User: The target is an ANTAR domain-containing protein from Candidatus Scatomorpha.

Target sequence: MLVEEIRLVNRAKLILIKMRGMSEGEAHRFIVRSAMDRCVRKRAVAQEIIDYHEKYEEKRGSTRNAEGNSHRP

Starting minibinder: SKEEEELVKALRLLMMIAVASSDSSASIKAIIREMRDFAPGVSDKDLKRIEKKIKKEIKKQKKKGKSFKELLKHFKKFAKKIVKELEELEANN

Reply: Every structure and outcome here comes from computational prediction rather than laboratory measurement.

User: What happens when the binder takes A20I in helix 1 and L72A in helix 4?

Reply: Predicted affinity is far lower than for the starting design. Originally, binder Ala20 rests against target Phe30 and binder Leu72 against target Arg38, but the variant cannot be placed reliably. Isoleucine may crowd Phe30, or alanine may fall short of Arg38. The start remains the running best.

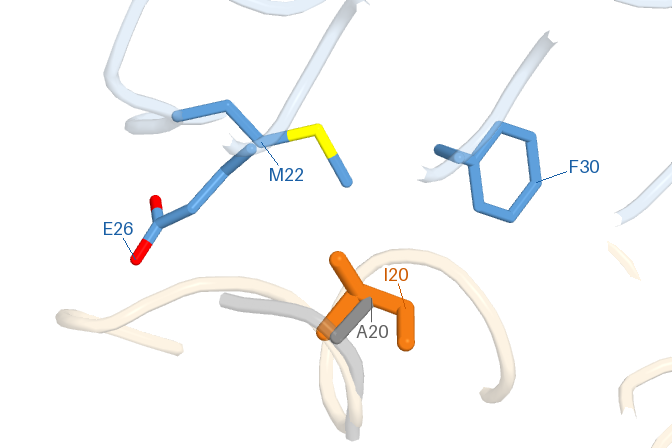
A20I near target Met22, Glu26 and Phe30, with the old side chain gray, the new one orange and target residues blue. Throughout, dashed lines are the polar contacts of just the one model drawn; only those that persist from model to model count as bonds in the text.

User: How about E34L, in binder helix 2?

Reply: This variant ranks far worse. Binder Glu34 hydrogen-bonds to target Tyr52, lies against Tyr52 and Tyr56, and forms a salt bridge with Lys59. Leucine cannot make those polar bonds, which this design may rely on, and the binding position becomes uncertain.

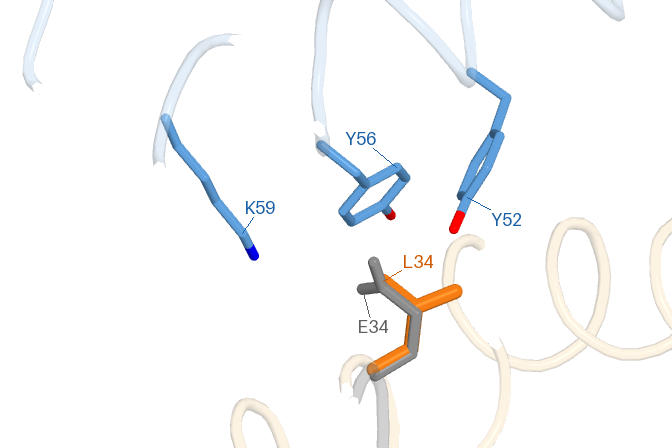
E34L overlaid on the earlier design's pose, with target Tyr52, Tyr56 and Lys59.

User: What does L13A do in helix 1?

Reply: The modelled interface deteriorates sharply. Binder Leu13 nestles against target Ile49 and Tyr52, and with alanine no dependable complex emerges. A methyl group probably leaves too much of this hydrophobic patch uncovered.

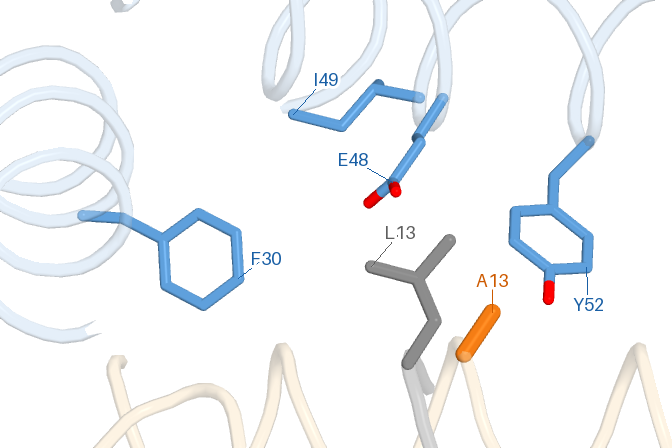
L13A beside target Phe30, Glu48, Ile49 and Tyr52.

User: And E6M with M16Y, both in helix 1?

Reply: The pair is computed to be unfavorable. Binder Met6 still touches target Lys55 but cannot form the salt bridge that Glu6 makes. Binder Tyr16 meets target Phe30, as Met16 does. Binder Asp37 also loses its salt bridge to target Lys59. Weaker charge pairing could explain the drop, though the tyrosine may contribute.

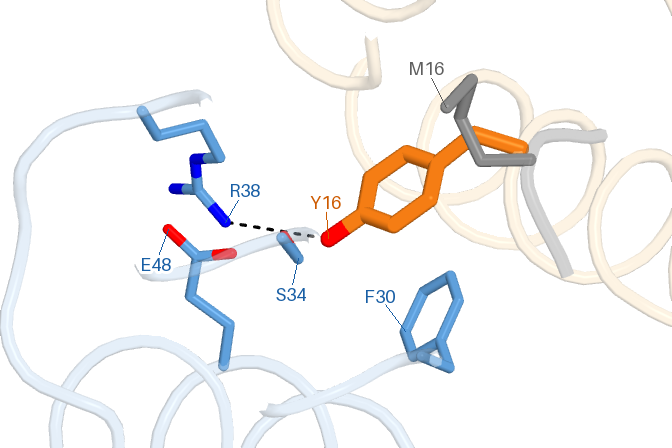
M16Y with target Phe30, Ser34, Arg38 and Glu48.

User: Suppose that helix takes E6I and L14T.

Reply: Predicted affinity is much lower, and the variant has no trustworthy placement. Isoleucine removes the charge that pairs binder Glu6 with target Lys55. Threonine is shorter, more polar and less suited to a helix than binder Leu14, which lies against target Arg20 and Tyr52. Either change could be responsible.

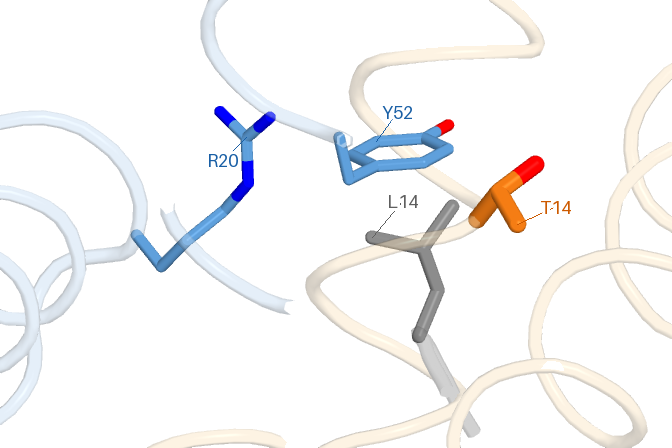
L14T next to target Arg20 and Tyr52.

User: What about reversing a charge with E34K?

Reply: It ranks far worse, with no clear binding position. Binder Glu34 accepts a hydrogen bond from target Tyr52 and attracts Lys59. Lysine gives up both roles and may repel Lys59. None of the swaps so far is carried forward.

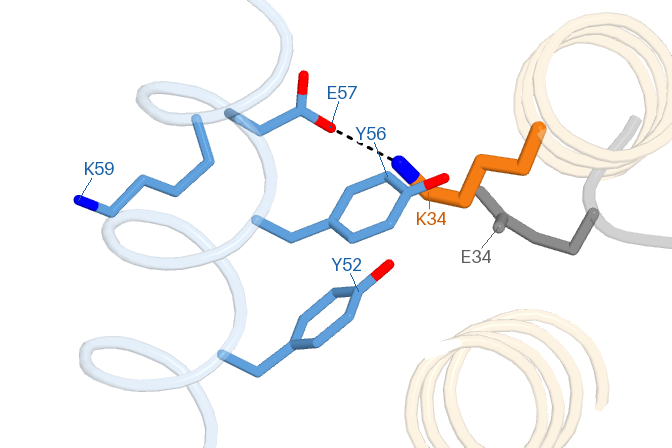
E34K among target Tyr52, Tyr56, Glu57 and Lys59.

User: How do A20S and L72R fare together?

Reply: The modelled interface improves greatly, and this variant becomes the running best. Binder Ser20 keeps alanine's contact with target Phe30, presumably because it is still small. Binder Arg72 lies along target Arg38, as leucine does, despite their like charges.

Elsewhere, binder Leu13 gains contact with target Glu48. Binder Glu34 trades its salt bridge with target Lys59 for one with Arg60, which binder Asp37 also pairs with. This suggests a subtly different seating, but neither swap can be credited alone.

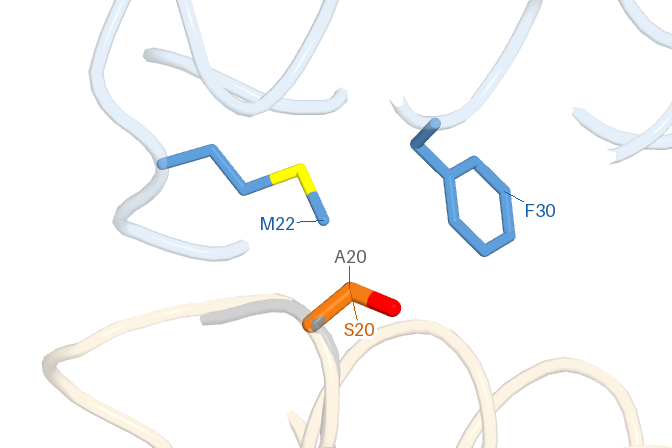
A20S beside target Met22 and Phe30.

User: From there, what do F68H and K69P do in helix 4?

Reply: Predicted affinity is lower. Binder Phe68 spans target Phe30, Arg33, Ser34 and Asp37. Histidine adds a hydrogen bond to Ser34 but loses Phe30. Binder Pro69 still touches target Asp37, yet lacks the amide hydrogen for Lys69's backbone bond to it.

The salt bridges to target Arg60 also disappear, while binder Glu34 returns to target Lys59. The lost aromatic contact and backbone bond are both plausible costs.

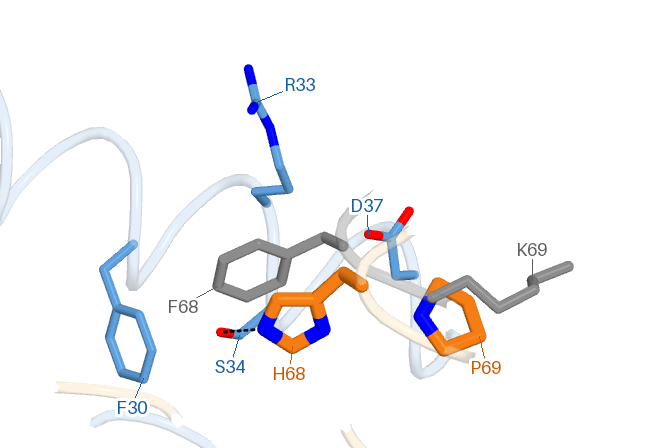
F68H and K69P facing target Phe30, Arg33, Ser34 and Asp37.

User: What if I17G is combined with E34L?

Reply: That combination is computed to be strongly unfavorable, and its placement is unreliable. Binder Ile17 fills a largely hydrophobic site formed by target Leu16, Arg20, Met22 and Phe30. Glycine would empty it and could loosen helix 1. Binder Leu34 meanwhile gives up glutamate's bonds to target Tyr52 and Arg60, so the causes cannot be separated.

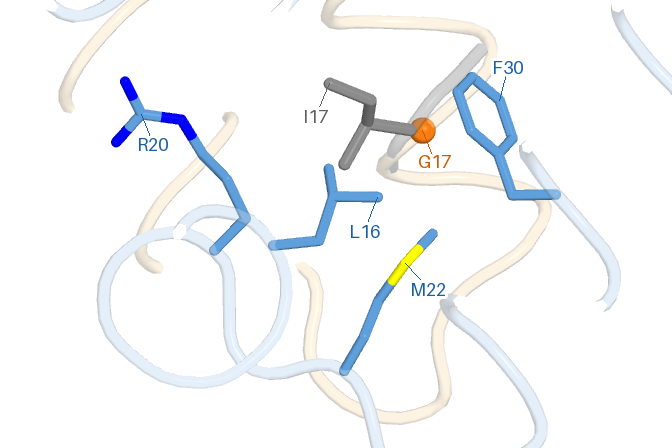
I17G overlaid on the earlier design's pose, with target Leu16, Arg20, Met22 and Phe30.

User: And the aromatic swaps M16F and F68Y?

Reply: The variant ranks far worse. Binder Phe16 keeps methionine's contact with target Phe30. Binder Tyr68 holds on to target Phe30 and Arg33 but loses Ser34 and Asp37, including the backbone hydrogen bond. The added hydroxyl may displace the ring, or the bulkier residue 16 may crowd the shared Phe30 surface.

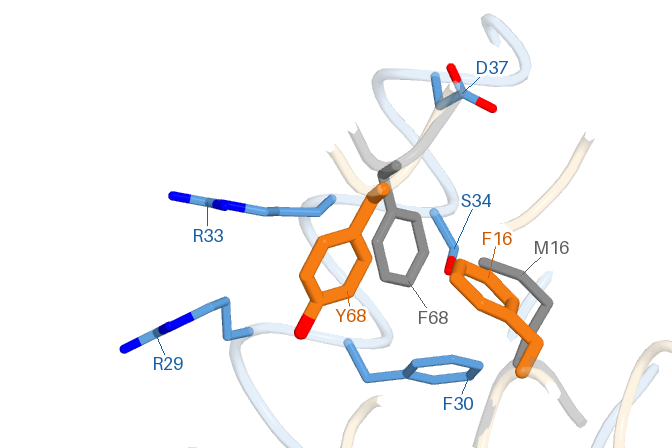
F68Y and M16F around target Arg29, Phe30, Arg33, Ser34 and Asp37.

User: What comes of S22K, in a binder loop, together with E34K?

Reply: The modelled interface deteriorates severely, leaving no credible arrangement. Binder Ser22 hydrogen-bonds to target Glu26 through both backbone and side chain, a close fit that lysine may not reproduce. Binder Lys34 puts a positive charge where glutamate pairs with target Arg60. E34K alone ranks far worse in the starting design, so the effect of S22K is unclear.

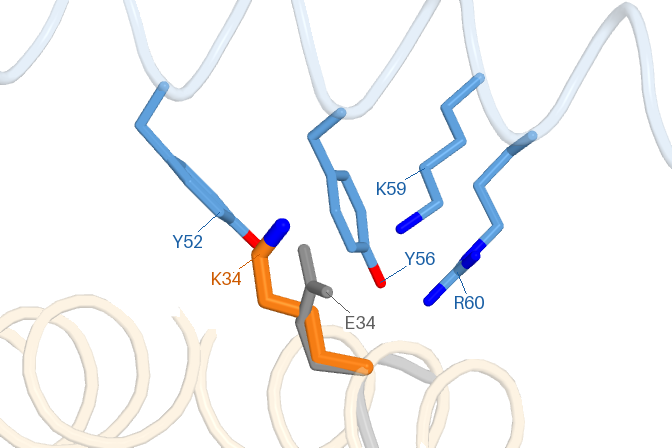
E34K overlaid on the earlier design's pose, with target Tyr52, Tyr56, Lys59 and Arg60.

User: Does K69R change anything?

Reply: Predicted affinity is about the same. Binder Lys69 touches target Asp37 and bonds to it through the backbone, whereas arginine only grazes it. The salt bridges from binder Glu34 and Asp37 to target Arg60 vanish too, suggesting that these contacts are not decisive. The running best keeps lysine.

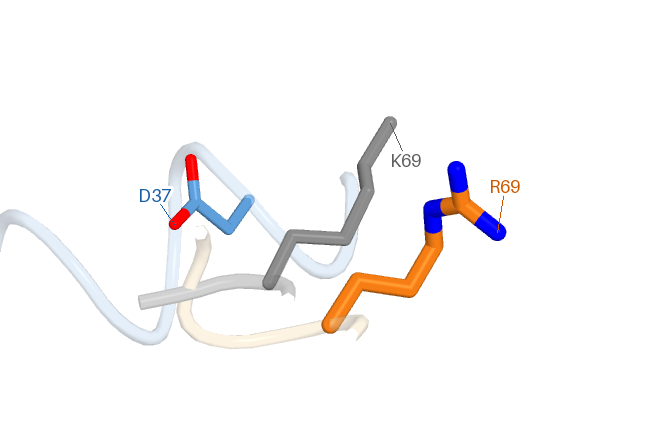
K69R near target Asp37.

User: What about V8I in helix 1 with A26K in helix 2?

Reply: This variant ranks better and is the new running best. Binder Ala26 touches only target Arg20, while the longer lysine also reaches Met19 and hydrogen-bonds to the backbone of Lys18. Binder Glu34 loses its salt bridge to target Arg60.

Neither valine nor isoleucine at binder position 8 has lasting contact with the target. That makes lysine the likelier contributor, though Ile8 could act within the binder's fold.

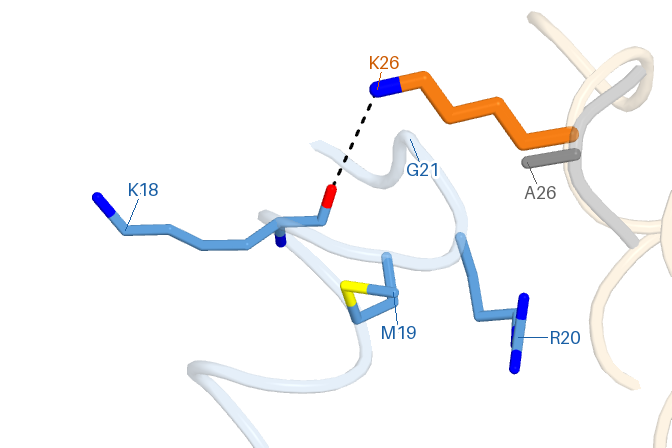
A26K alongside target Lys18, Met19, Arg20 and Gly21.

User: How does D37I in binder helix 2 compare?

Reply: The swap is computed to be unfavorable. In the running best, binder Asp37 has no persistent target contact, while isoleucine leans against target Arg60. The contacts alone don't explain the decline, although an acid may suit this positively charged neighborhood better. Aspartate stays.

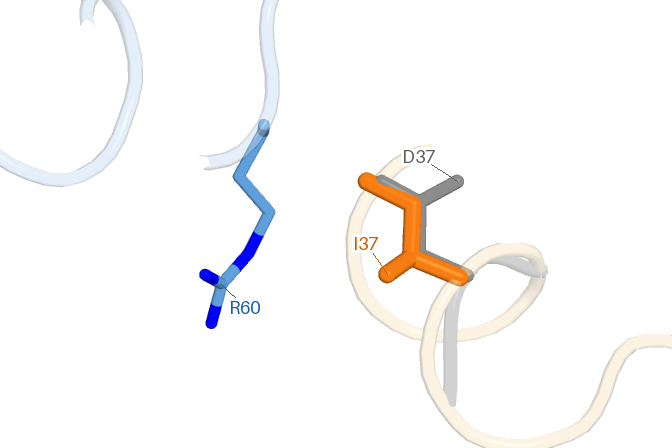
D37I near target Arg60, with the old binder overlaid on the new pose.

User: What does E34L do in the current running best?

Reply: Predicted affinity is higher, so the swap is kept. Binder Glu34's bonds to target Tyr52 and Lys59 give way to leucine resting against Tyr56. Binder Ala10 now reaches target Tyr56 as well, while binder Arg33 loses it, and binder Leu13 gains target Phe30.

The same swap ranks far worse in the starting design. Possibly the changes accumulated since then steady the complex enough for hydrophobic contact to replace the polar bonds.

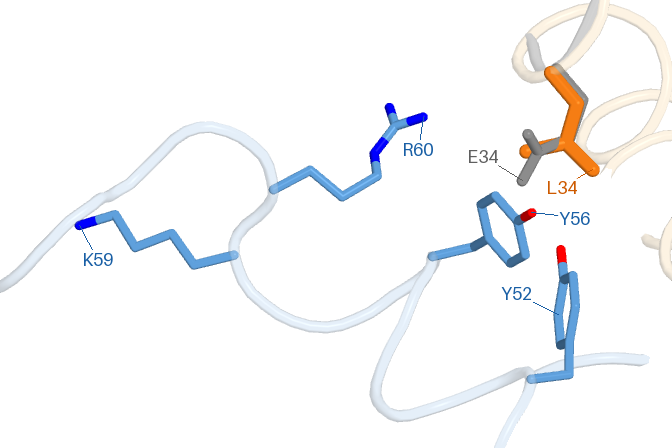
E34L with target Tyr52, Tyr56, Lys59 and Arg60.

User: And D46Q with K60R, in binder helix 3?

Reply: The ranking is essentially unchanged. Neither position makes sustained contact with the target before or after, which probably explains why. The running best stays as it is.

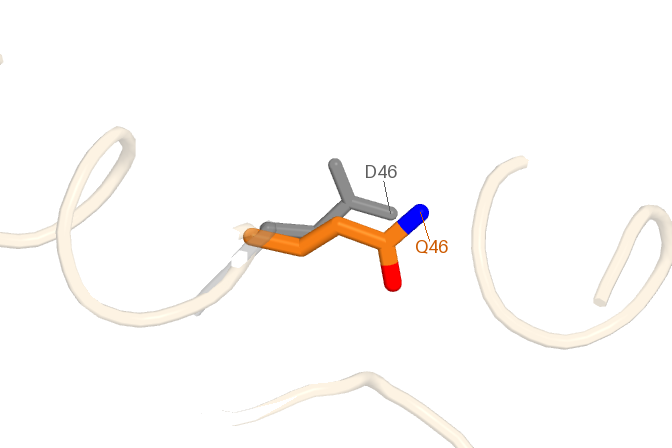
D46Q, with no target residue close enough to be drawn.

User: What happens with A10E and F68V?

Reply: The modelled interface deteriorates badly, and the binder's position becomes uncertain. Binder Ala10 fits against target Tyr52 and Tyr56, where glutamate adds bulk and charge. Valine removes the ring that binder Phe68 spreads across target Phe30, Arg33, Ser34 and Asp37. Either could be disruptive, and neither is kept.

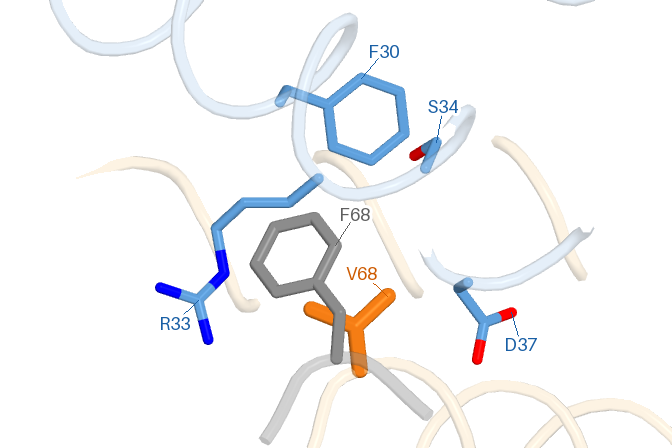
F68V opposite target Phe30, Arg33, Ser34 and Asp37.

User: Which design is best overall, and what does this target want from a binder?

Reply: The best carries V8I, A20S, A26K, E34L and L72R. It ranks far better than the start, and its interface is predicted with confidence.

Final sequence: SKEEEELIKALRLLMMIAVSSSDSSKSIKAIIRLMRDFAPGVSDKDLKRIEKKIKKEIKKQKKKGKSFKELRKHFKKFAKKIVKELEELEANN

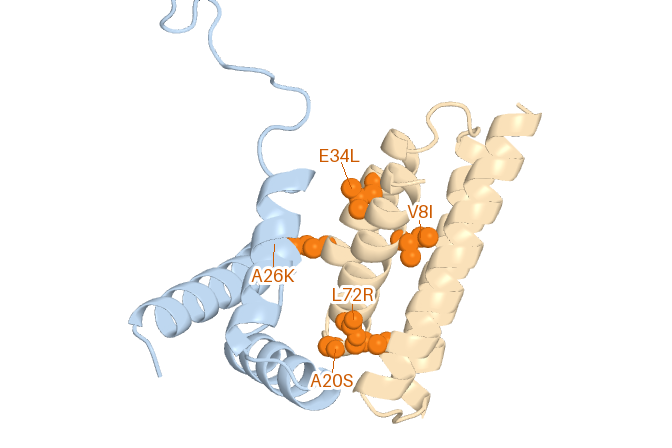
The whole final complex, with the target pale blue, the binder pale orange and side chains that differ from the start as orange spheres.

The predictions favor hydrophobic coverage of the target surface around Phe30, Ile49 and Tyr52. Binder Leu13 has the most direct support. Binder Leu14, Met16, Ile17 and Phe68 also line the interface, and small residues seem to suit positions 10 and 20, though all of these are changed only in pairs.

Around that center, the favored design pairs binder Glu6 with target Lys55, binder Ser22 with target Glu26, and the binder backbone at 68 and 69 with target Asp37. Long basic side chains at binder 26 and 72 lie along target Met19 and Arg20, and along Arg38, respectively. Binder 37 does better as aspartate than isoleucine near target Arg60. Binder 34 depends on context, favoring glutamate at the start and leucine against target Tyr56 later.

The predictions argue against shrinking binder Leu13 or placing lysine at 34. More tentatively, they discourage trimming Leu14 or Ile17, replacing Phe68, aromatic rings at 16, bulk at 10 or 20, and proline at 69.